A binder for this site on a DUF4468 domain-containing protein from Bacteroidota has to handle two kinds of chemistry at once. Isoleucine and phenylalanine side chains offer a greasy patch to cover, while the backbone groups and lysines around them need polar partners or access to water.

The target sequence: MKKIFQLLLVLCLPVAAHAQYFELTPDGFVNASDPSKKYVVLEFPDNDQKQAYDKVDQYFQSVTGKTYDVVRVPNDRISATATEKIEALAGIFKRPYDTQYTLTIRFKDGRIRIDAPSIDQMSAEDGKLRLYPTEPQKGVDAYFIFGKDGKVKNNPGKENLEEFFNDFVNEIIAVFKTSDGQDDDDDDW

The starting binder, a 65-residue miniprotein: SDAEDAIFERVLAKYRENKAESGDEDYNVSDKELRKAVRKYSGGRFTEAQVDRVVRRLRRAIDAE

Predicted structure:
């Protein structure tokens, strides 16, 4: 006789929003779901450590339009450095900043860890413009994503960085899904 | 002039767009940056007197906001 409880339980499923894995803060990228962590963990229970490593390594071998400088510790981790143009404010203009970054991915049986992206440098106009995460207490002639008080000063830069690195996480996830319903049968000749 | 009015409107629109997008309530630009924008959008065809006039107009409009 208590059909009211059925109505309360039926809609516990969240609408699947696109997950935000990383968030940019004044202290750099953090786990958006747990800001005390500077990494995300993704579960792939059908893959042992070597299988997960090999899939991610193949991604870096096959990616086009970008040159990664890749350091490999076989089966254990991959560290990749590259540059991407990220649009951000530069006073009254928007500029594509050459953003040098490093990604590190670590592997265990059934899961991977993606460390929070490290931004090594952001520069535009042949190095004449610099963009840093946070304005220091002592002034510097540059642009910043966050002010001295930790408030956003360059929201386009913050959002574009977050989008780029969260898209990377999704590209890695997609690598593991390809092995499940794959068209490798097209390799038949 | 009509050319100066066109450049004024274009730079002011860019300023307003960037202010709205910045997330910074204190967003502003220097007169030096305004001069760069006026020179860029005019294709370097403005005299220094024209640049000065447009920058003064921009500063007044920005400060009135």
């Amino acid at each position: 006789m208590k059909k009211i409880f059925q109505l309360l339980l039926v809609l516990c499923l969240p609408v699947a929003a696109h997950a935000q894995y990383f968030e940019l803060t004044p202290d750099g990228f953090v786990n958006a779901s747990d800001p005390s962590k500077k990494y995300v963990v993704l579960e792939f229970p059908d893959n042992d450590q070597k299988q997960a490593y090999d899939k991610v390594d193949q991604y870096f071998q096959s990616v086009t339009g970008k040159t990664y400088d890749v350091v490999r510790v076989p089966n254990d981790r991959i560290s990749a450095t590259a540059t991407e143009k990220i649009e951000a404010l530069a006073g009254i203009f928007k500029r594509p900043y050459d953003t040098q970054y490093t990604l590190t991915i670590r592997f265990k049986d059934g899961r991977i860890r993606i460390d929070a992206p490290s931004i090594d440098q952001m520069s535009a106009e042949d190095g004449k413009l610099r963009l840093y995460p946070t304005e220091p207490q002592k002034g510097v002639d540059a642009y910043f994503i966050f002010g001295k008080d930790g408030k956003v000063k360059n929201n386009p830069g913050k959002e574009n960085l977050e989008e780029f690195f969260n898209d990377f996480v999704n590209e890695i996830i997609a690598v593991f899904k390809t092995s499940d319903g794959q068209d490798d049968d097209d390799d038949d000749w | 002039s009509d050319a100066e009015d066109a450049i004024f409107e274009r730079v002011l629109a860019k300023y307003r767009e960037n202010k709205a997008e910045s997330g910074d309530e204190d967003y502003n630009v220097s007169d030096k940056e305004l001069r760069k924008a006026v020179r860029k959008y005019s294709g370097g065809r403005f005299t220094e007197a024209q640049v000065d006039r447009v920058v003064r107009r921009l500063r007044r409009a920005i400060d009135a906001e």

Two binder helices and their connecting loop meet the target around its I92 and F93. All structures and binding outcomes here are computed, and none has been measured. Each round mutates the template, meaning the best binder so far.

## Round 1: Positions 11, 18 and 27

V11->F, N18->D and Y27->L together are computed to be strongly unfavorable. The variant has no reliable binding pose. In the template, V11 grazes the target's I92, N18 lies against target L89 and hydrogen-bonds to the I92 backbone, and loop residue Y27 bonds to the backbone of target G91. Aspartate and leucine lack the original side chains' hydrogen-bond donors, which may matter, though the mutations cannot be judged separately.

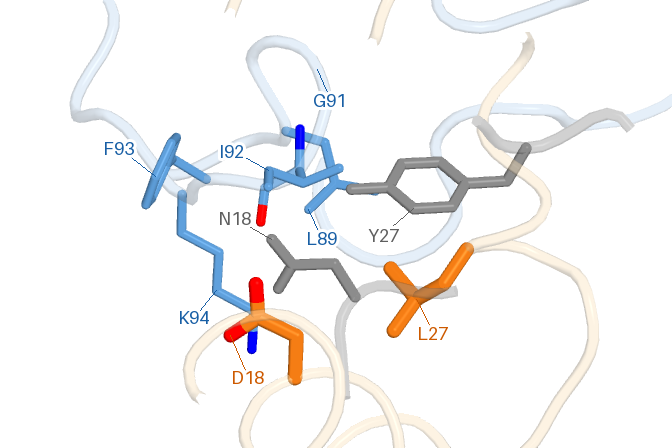
N18->D and Y27->L near target L89 and G91 to K94, with old side chains in gray, new ones in orange and target residues in blue. In every panel, a dashed line is a polar contact in that particular model; the text follows the consensus of the predictions, so the two can differ.

## Round 2: Leucine in the loop

D24->L is computed to be unfavorable. D24 rests against the target's K153, and with leucine there the binder cannot be placed with confidence. An acidic residue probably suits this lysine neighbor, or the loop's shape, better than a hydrocarbon does.

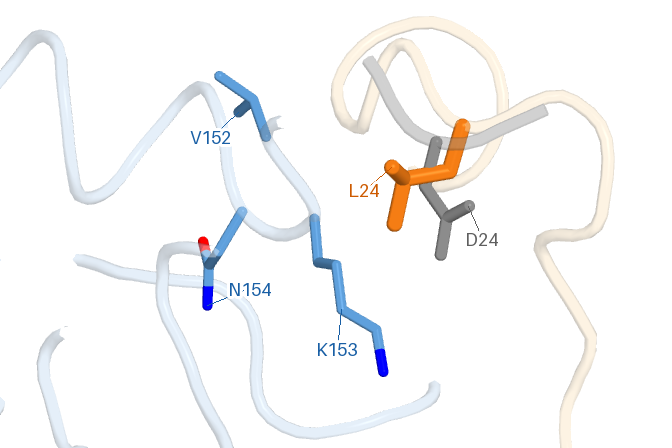
D24->L, laid onto the template's pose, beside target V152, K153 and N154.

## Round 3: Positions 14, 36 and 37

The computed effect of K14->E, K36->L and A37->G is about neutral, so the template stays. Position 14 touches target I92 with either charge. On the second helix, L36 makes fuller contact with target F93, while G37 gives up most of alanine's contact with both residues. The binder's V11 and Y15 settle against I92, and Y27 loses its packing against target G91. These gains and losses may cancel.

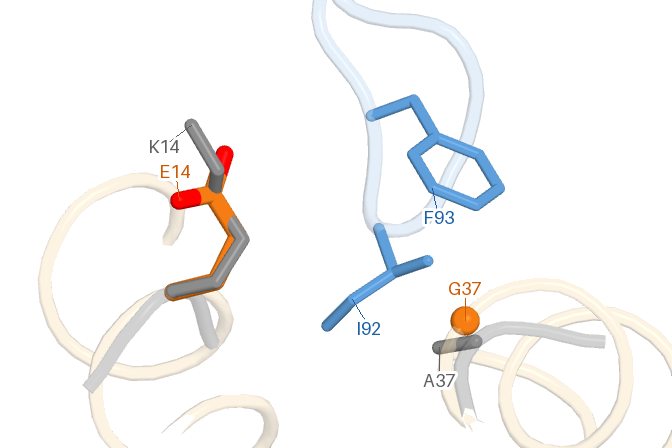
A37->G and K14->E with target I92 and F93.

## Round 4: Aspartate on the first helix

A6->D leaves the computed outcome essentially unchanged and is not kept. Neither residue has a lasting contact with the target, so the added charge probably has little to act on.

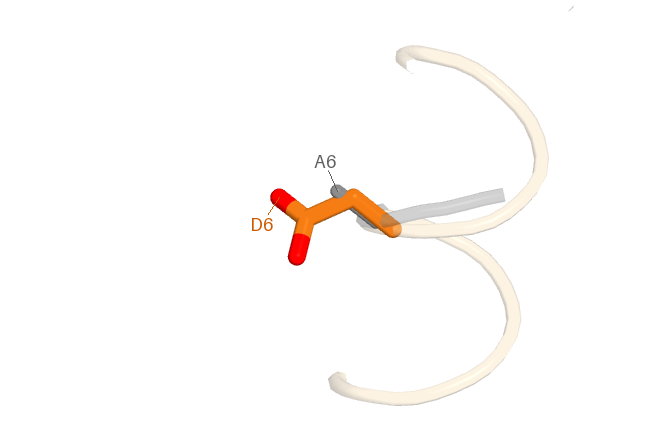
A6->D, with no target residue near enough to draw.

## Round 5: Positions 11, 22 and 37

Combining V11->I, S22->A and A37->S is computed to be very unfavorable. No dependable pose remains. S22 bonds to target N155 backbone to backbone, which alanine could also do in principle. Serine at 37 brings a hydroxyl to the target's greasy I92 and F93, a possible cost, but any of the mutations could be responsible.

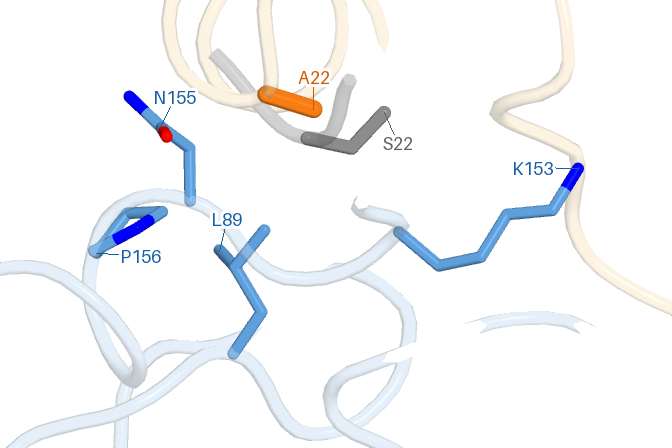
S22->A near target L89, K153, N155 and P156.

## Round 6: Positions 24, 37 and 41

D24->E, A37->I and Y41->F are computed to be strongly unfavorable as a set. The binder's placement becomes uncertain. E24 keeps the charge beside target K153, and Y41 has no steady target contact to lose. Crowding is a plausible cause, since the branched isoleucine must fit where alanine already touches target I92 and F93.

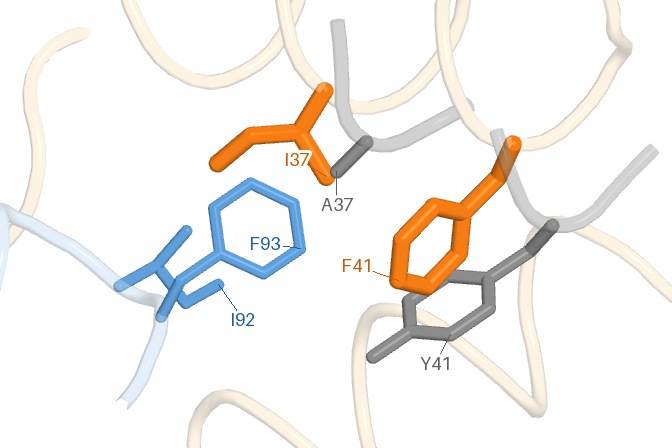
A37->I and Y41->F with target I92 and F93.

## Round 7: A shorter acid

E21->D is computed to be favorable and gives a new template. On the first helix, aspartate keeps glutamate's salt bridge with the target's K94, while Y27 loses its packing against target G91. A shorter side chain may sacrifice less flexibility on pairing, but the contacts do not explain the gain.

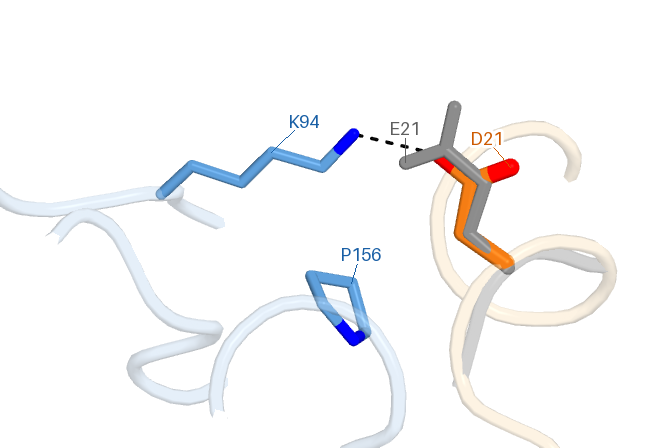
E21->D beside target K94 and P156.

## Round 8: Positions 33 and 37

For E33->R with A37->V, the computed result is highly unfavorable. The model finds no convincing pose. Arginine reverses the charge of a second-helix residue that hydrogen-bonds to target Y143, and valine adds bulk against target I92 and F93. Crowding at 37 would fit round 6, although arginine may contribute.

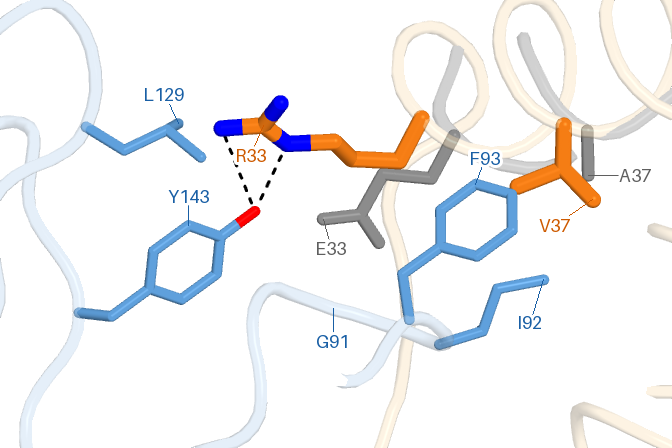
E33->R and A37->V among target G91, I92, F93, L129 and Y143.

## Round 9: Tyrosine on the second helix

K40->Y is computed to make little difference and is not carried forward. The lysine lies against target F93, close to the like charge of target R95. Tyrosine keeps the F93 contact and removes that charge, which sounds helpful but brings no evident gain here.

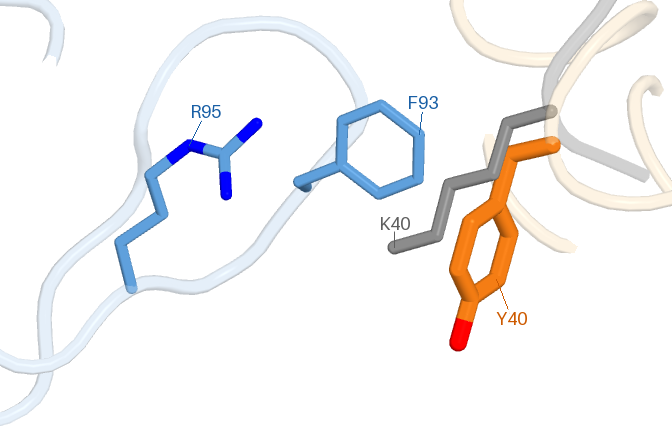
K40->Y next to target F93 and R95.

## Round 10: Positions 21, 37 and 40

The trio D21->N, A37->L and K40->E is computed to be strongly unfavorable. Its pose is unreliable. Glutamate at 40 could in principle complement target R95. However, neutral asparagine cannot keep the salt bridge to target K94, and leucine again enlarges position 37. Either might outweigh any benefit.

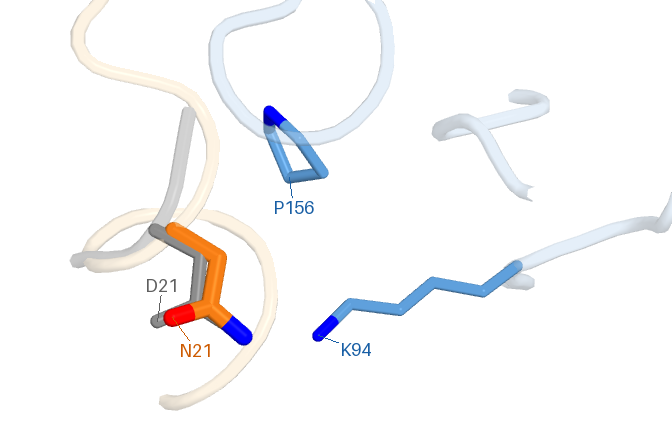
D21->N, laid onto the template's pose, near target K94 and P156.

## Round 11: Positions 22 and 37

S22->D paired with A37->S is computed to be very unfavorable. Again, no trustworthy pose emerges. Aspartate adds charge where the binder's backbone meets target N155, and serine makes the contact with target I92 and F93 more polar. A37->S also appears in round 5, making it a suspect, but both rounds alter S22 too.

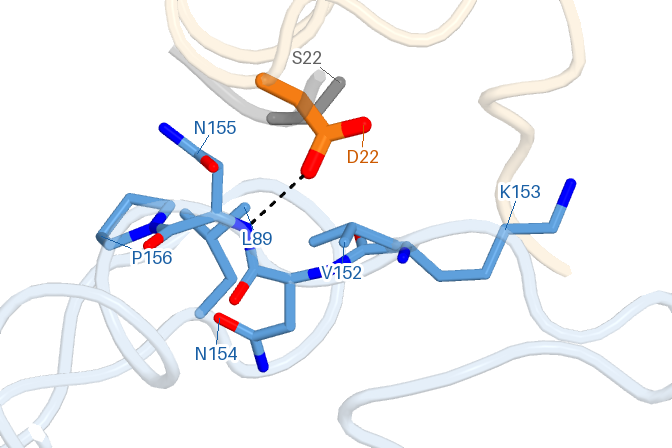
S22->D among target L89 and V152 to P156.

## Round 12: Positions 21 and 40

A large unfavorable shift is computed for D21->G with K40->A. The binder has no well-defined placement. Glycine removes the acid paired with target K94 and may loosen the helix, while alanine has less reach toward target F93. As in round 10, both positions change, so their costs stay entangled.

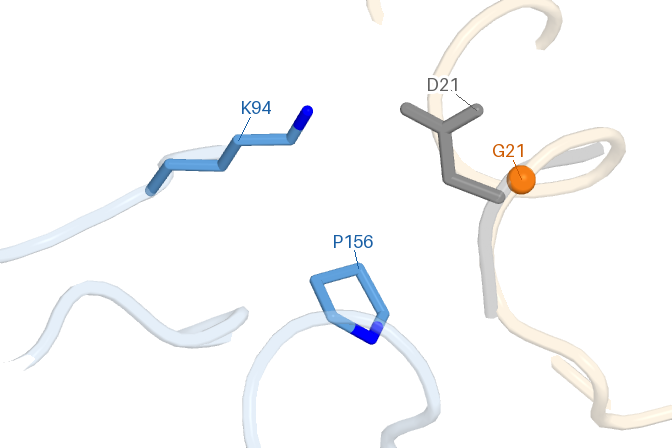
D21->G near target K94 and P156.

## Round 13: Positions 14, 15 and 21

K14->A, Y15->F and D21->E together are computed to be favorable, and all enter the template. A14 only brushes target I92, less than lysine did, and F15 keeps tyrosine's light touch there. The restored E21 still pairs with target K94 and also reaches target P156.

Elsewhere, N18 gains a hydrogen bond to the backbone of target G91, S22 gains a backbone bond to target N154, and Y27 lies against G91 again. The first helix may be seating better. Given round 7, glutamate cannot simply be called the better acid.

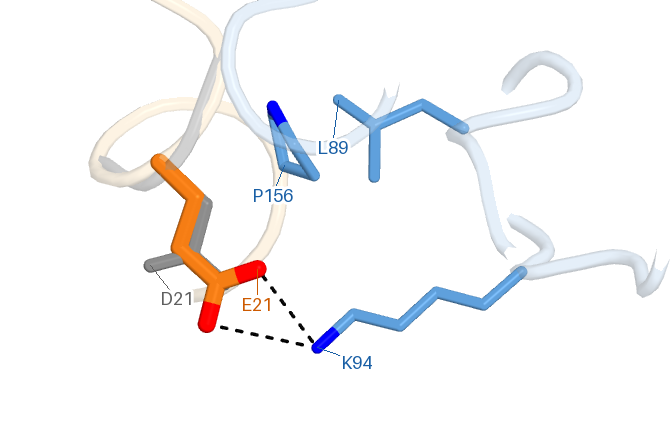
D21->E with target L89, K94 and P156.

## Round 14: A ring at position 14

A14->F is computed to be unfavorable, and alanine stays. Despite its size, the ring only skims target I92. N18 loses its bond to the target's G91 backbone, and the binder's K36 loses a salt bridge with target D126. The ring may nudge the binder out of position without burying much surface in return.

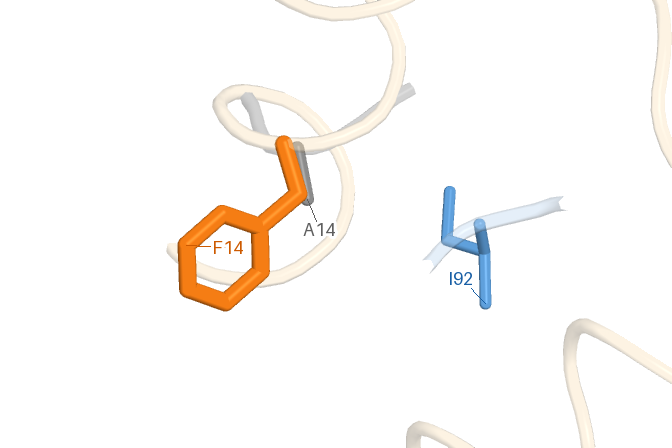
A14->F beside target I92.

## Round 15: Positions 33 and 40

The computed outcome of E33->K with K40->Y is favorable, and both are kept. K33 gives up the hydrogen bond to target Y143 but still lies against it, and Y40 maintains the contact with target F93. V11 and F15 close in on target I92, while N18 adds a bond to the F93 backbone. K40->Y alone was neutral on an earlier template, so the gain could come from K33, the pairing or the changed background.

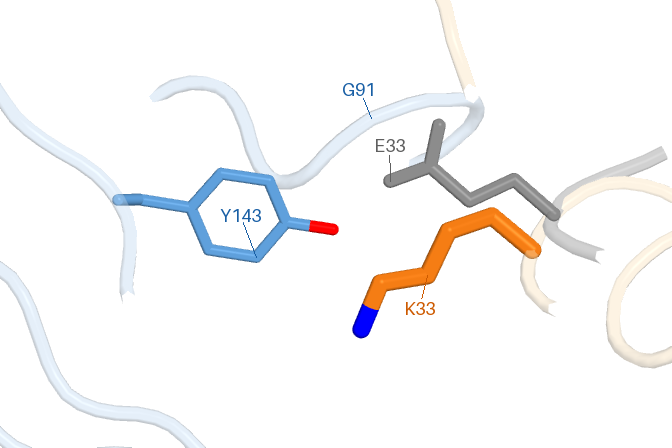
E33->K near target G91 and Y143.

## Round 16: Positions 18 and 22

N18->I and S22->M are computed to be strongly unfavorable together, leaving the template unchanged. No credible pose is found. Isoleucine cannot reproduce asparagine's hydrogen bonds to the backbone of target G91, I92 and F93, and methionine adds bulk near target N155. Losing the amide is a likely cause, though it is not tested alone.

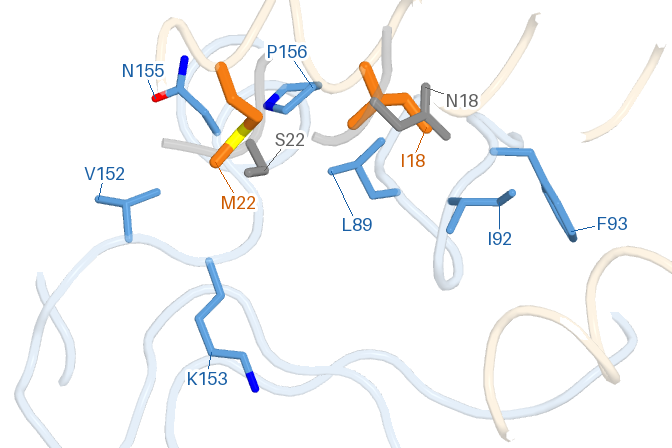
S22->M and N18->I near target L89, I92, F93, K153 and N155.

## What this target wants

The best design comes from round 15. It differs from the start by K14->A, Y15->F, E33->K and K40->Y, and its predicted binding is far more favorable, with a confidently modelled interface.

Its sequence: SDAEDAIFERVLAAFRENKAESGDEDYNVSDKKLRKAVRYYSGGRFTEAQVDRVVRRLRRAIDAE

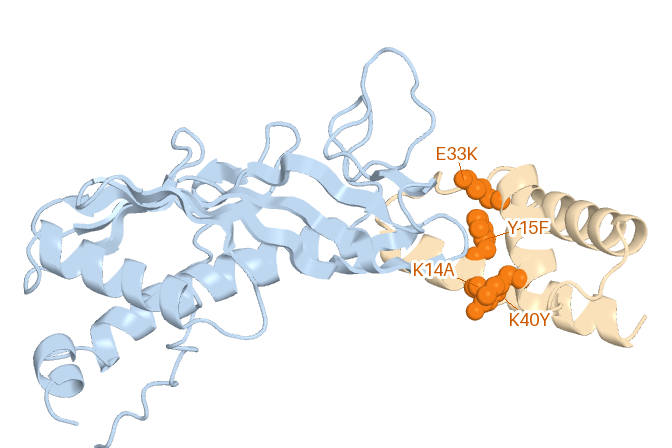
The final complex, with the target in pale blue, the binder in pale orange and side chains that differ from the start as orange spheres.

The predictions favor a nonpolar cover for the greasy patch. The binder's V11, F15, V29 and L34 surround target I92, aromatic Y40 and Y41 meet target F93, and A37 touches both. Keep position 37 small and nonpolar: every variant with serine, valine, isoleucine or leucine there fares much worse, though always alongside other mutations.

Around that cover, the models favor polar partners. The binder's N18 and Y27 hydrogen-bond to the target backbone, and S22 pairs its own backbone with target N155. An acid at 21, joined by E17, meets target K94, while D24 sits by target K153. Position 33 can rest against target Y143 without a hydrogen bond.

The predictions argue most directly against leucine at 24 and phenylalanine at 14. With less certainty, they also discourage replacing N18 or S22, or removing the charge at 21.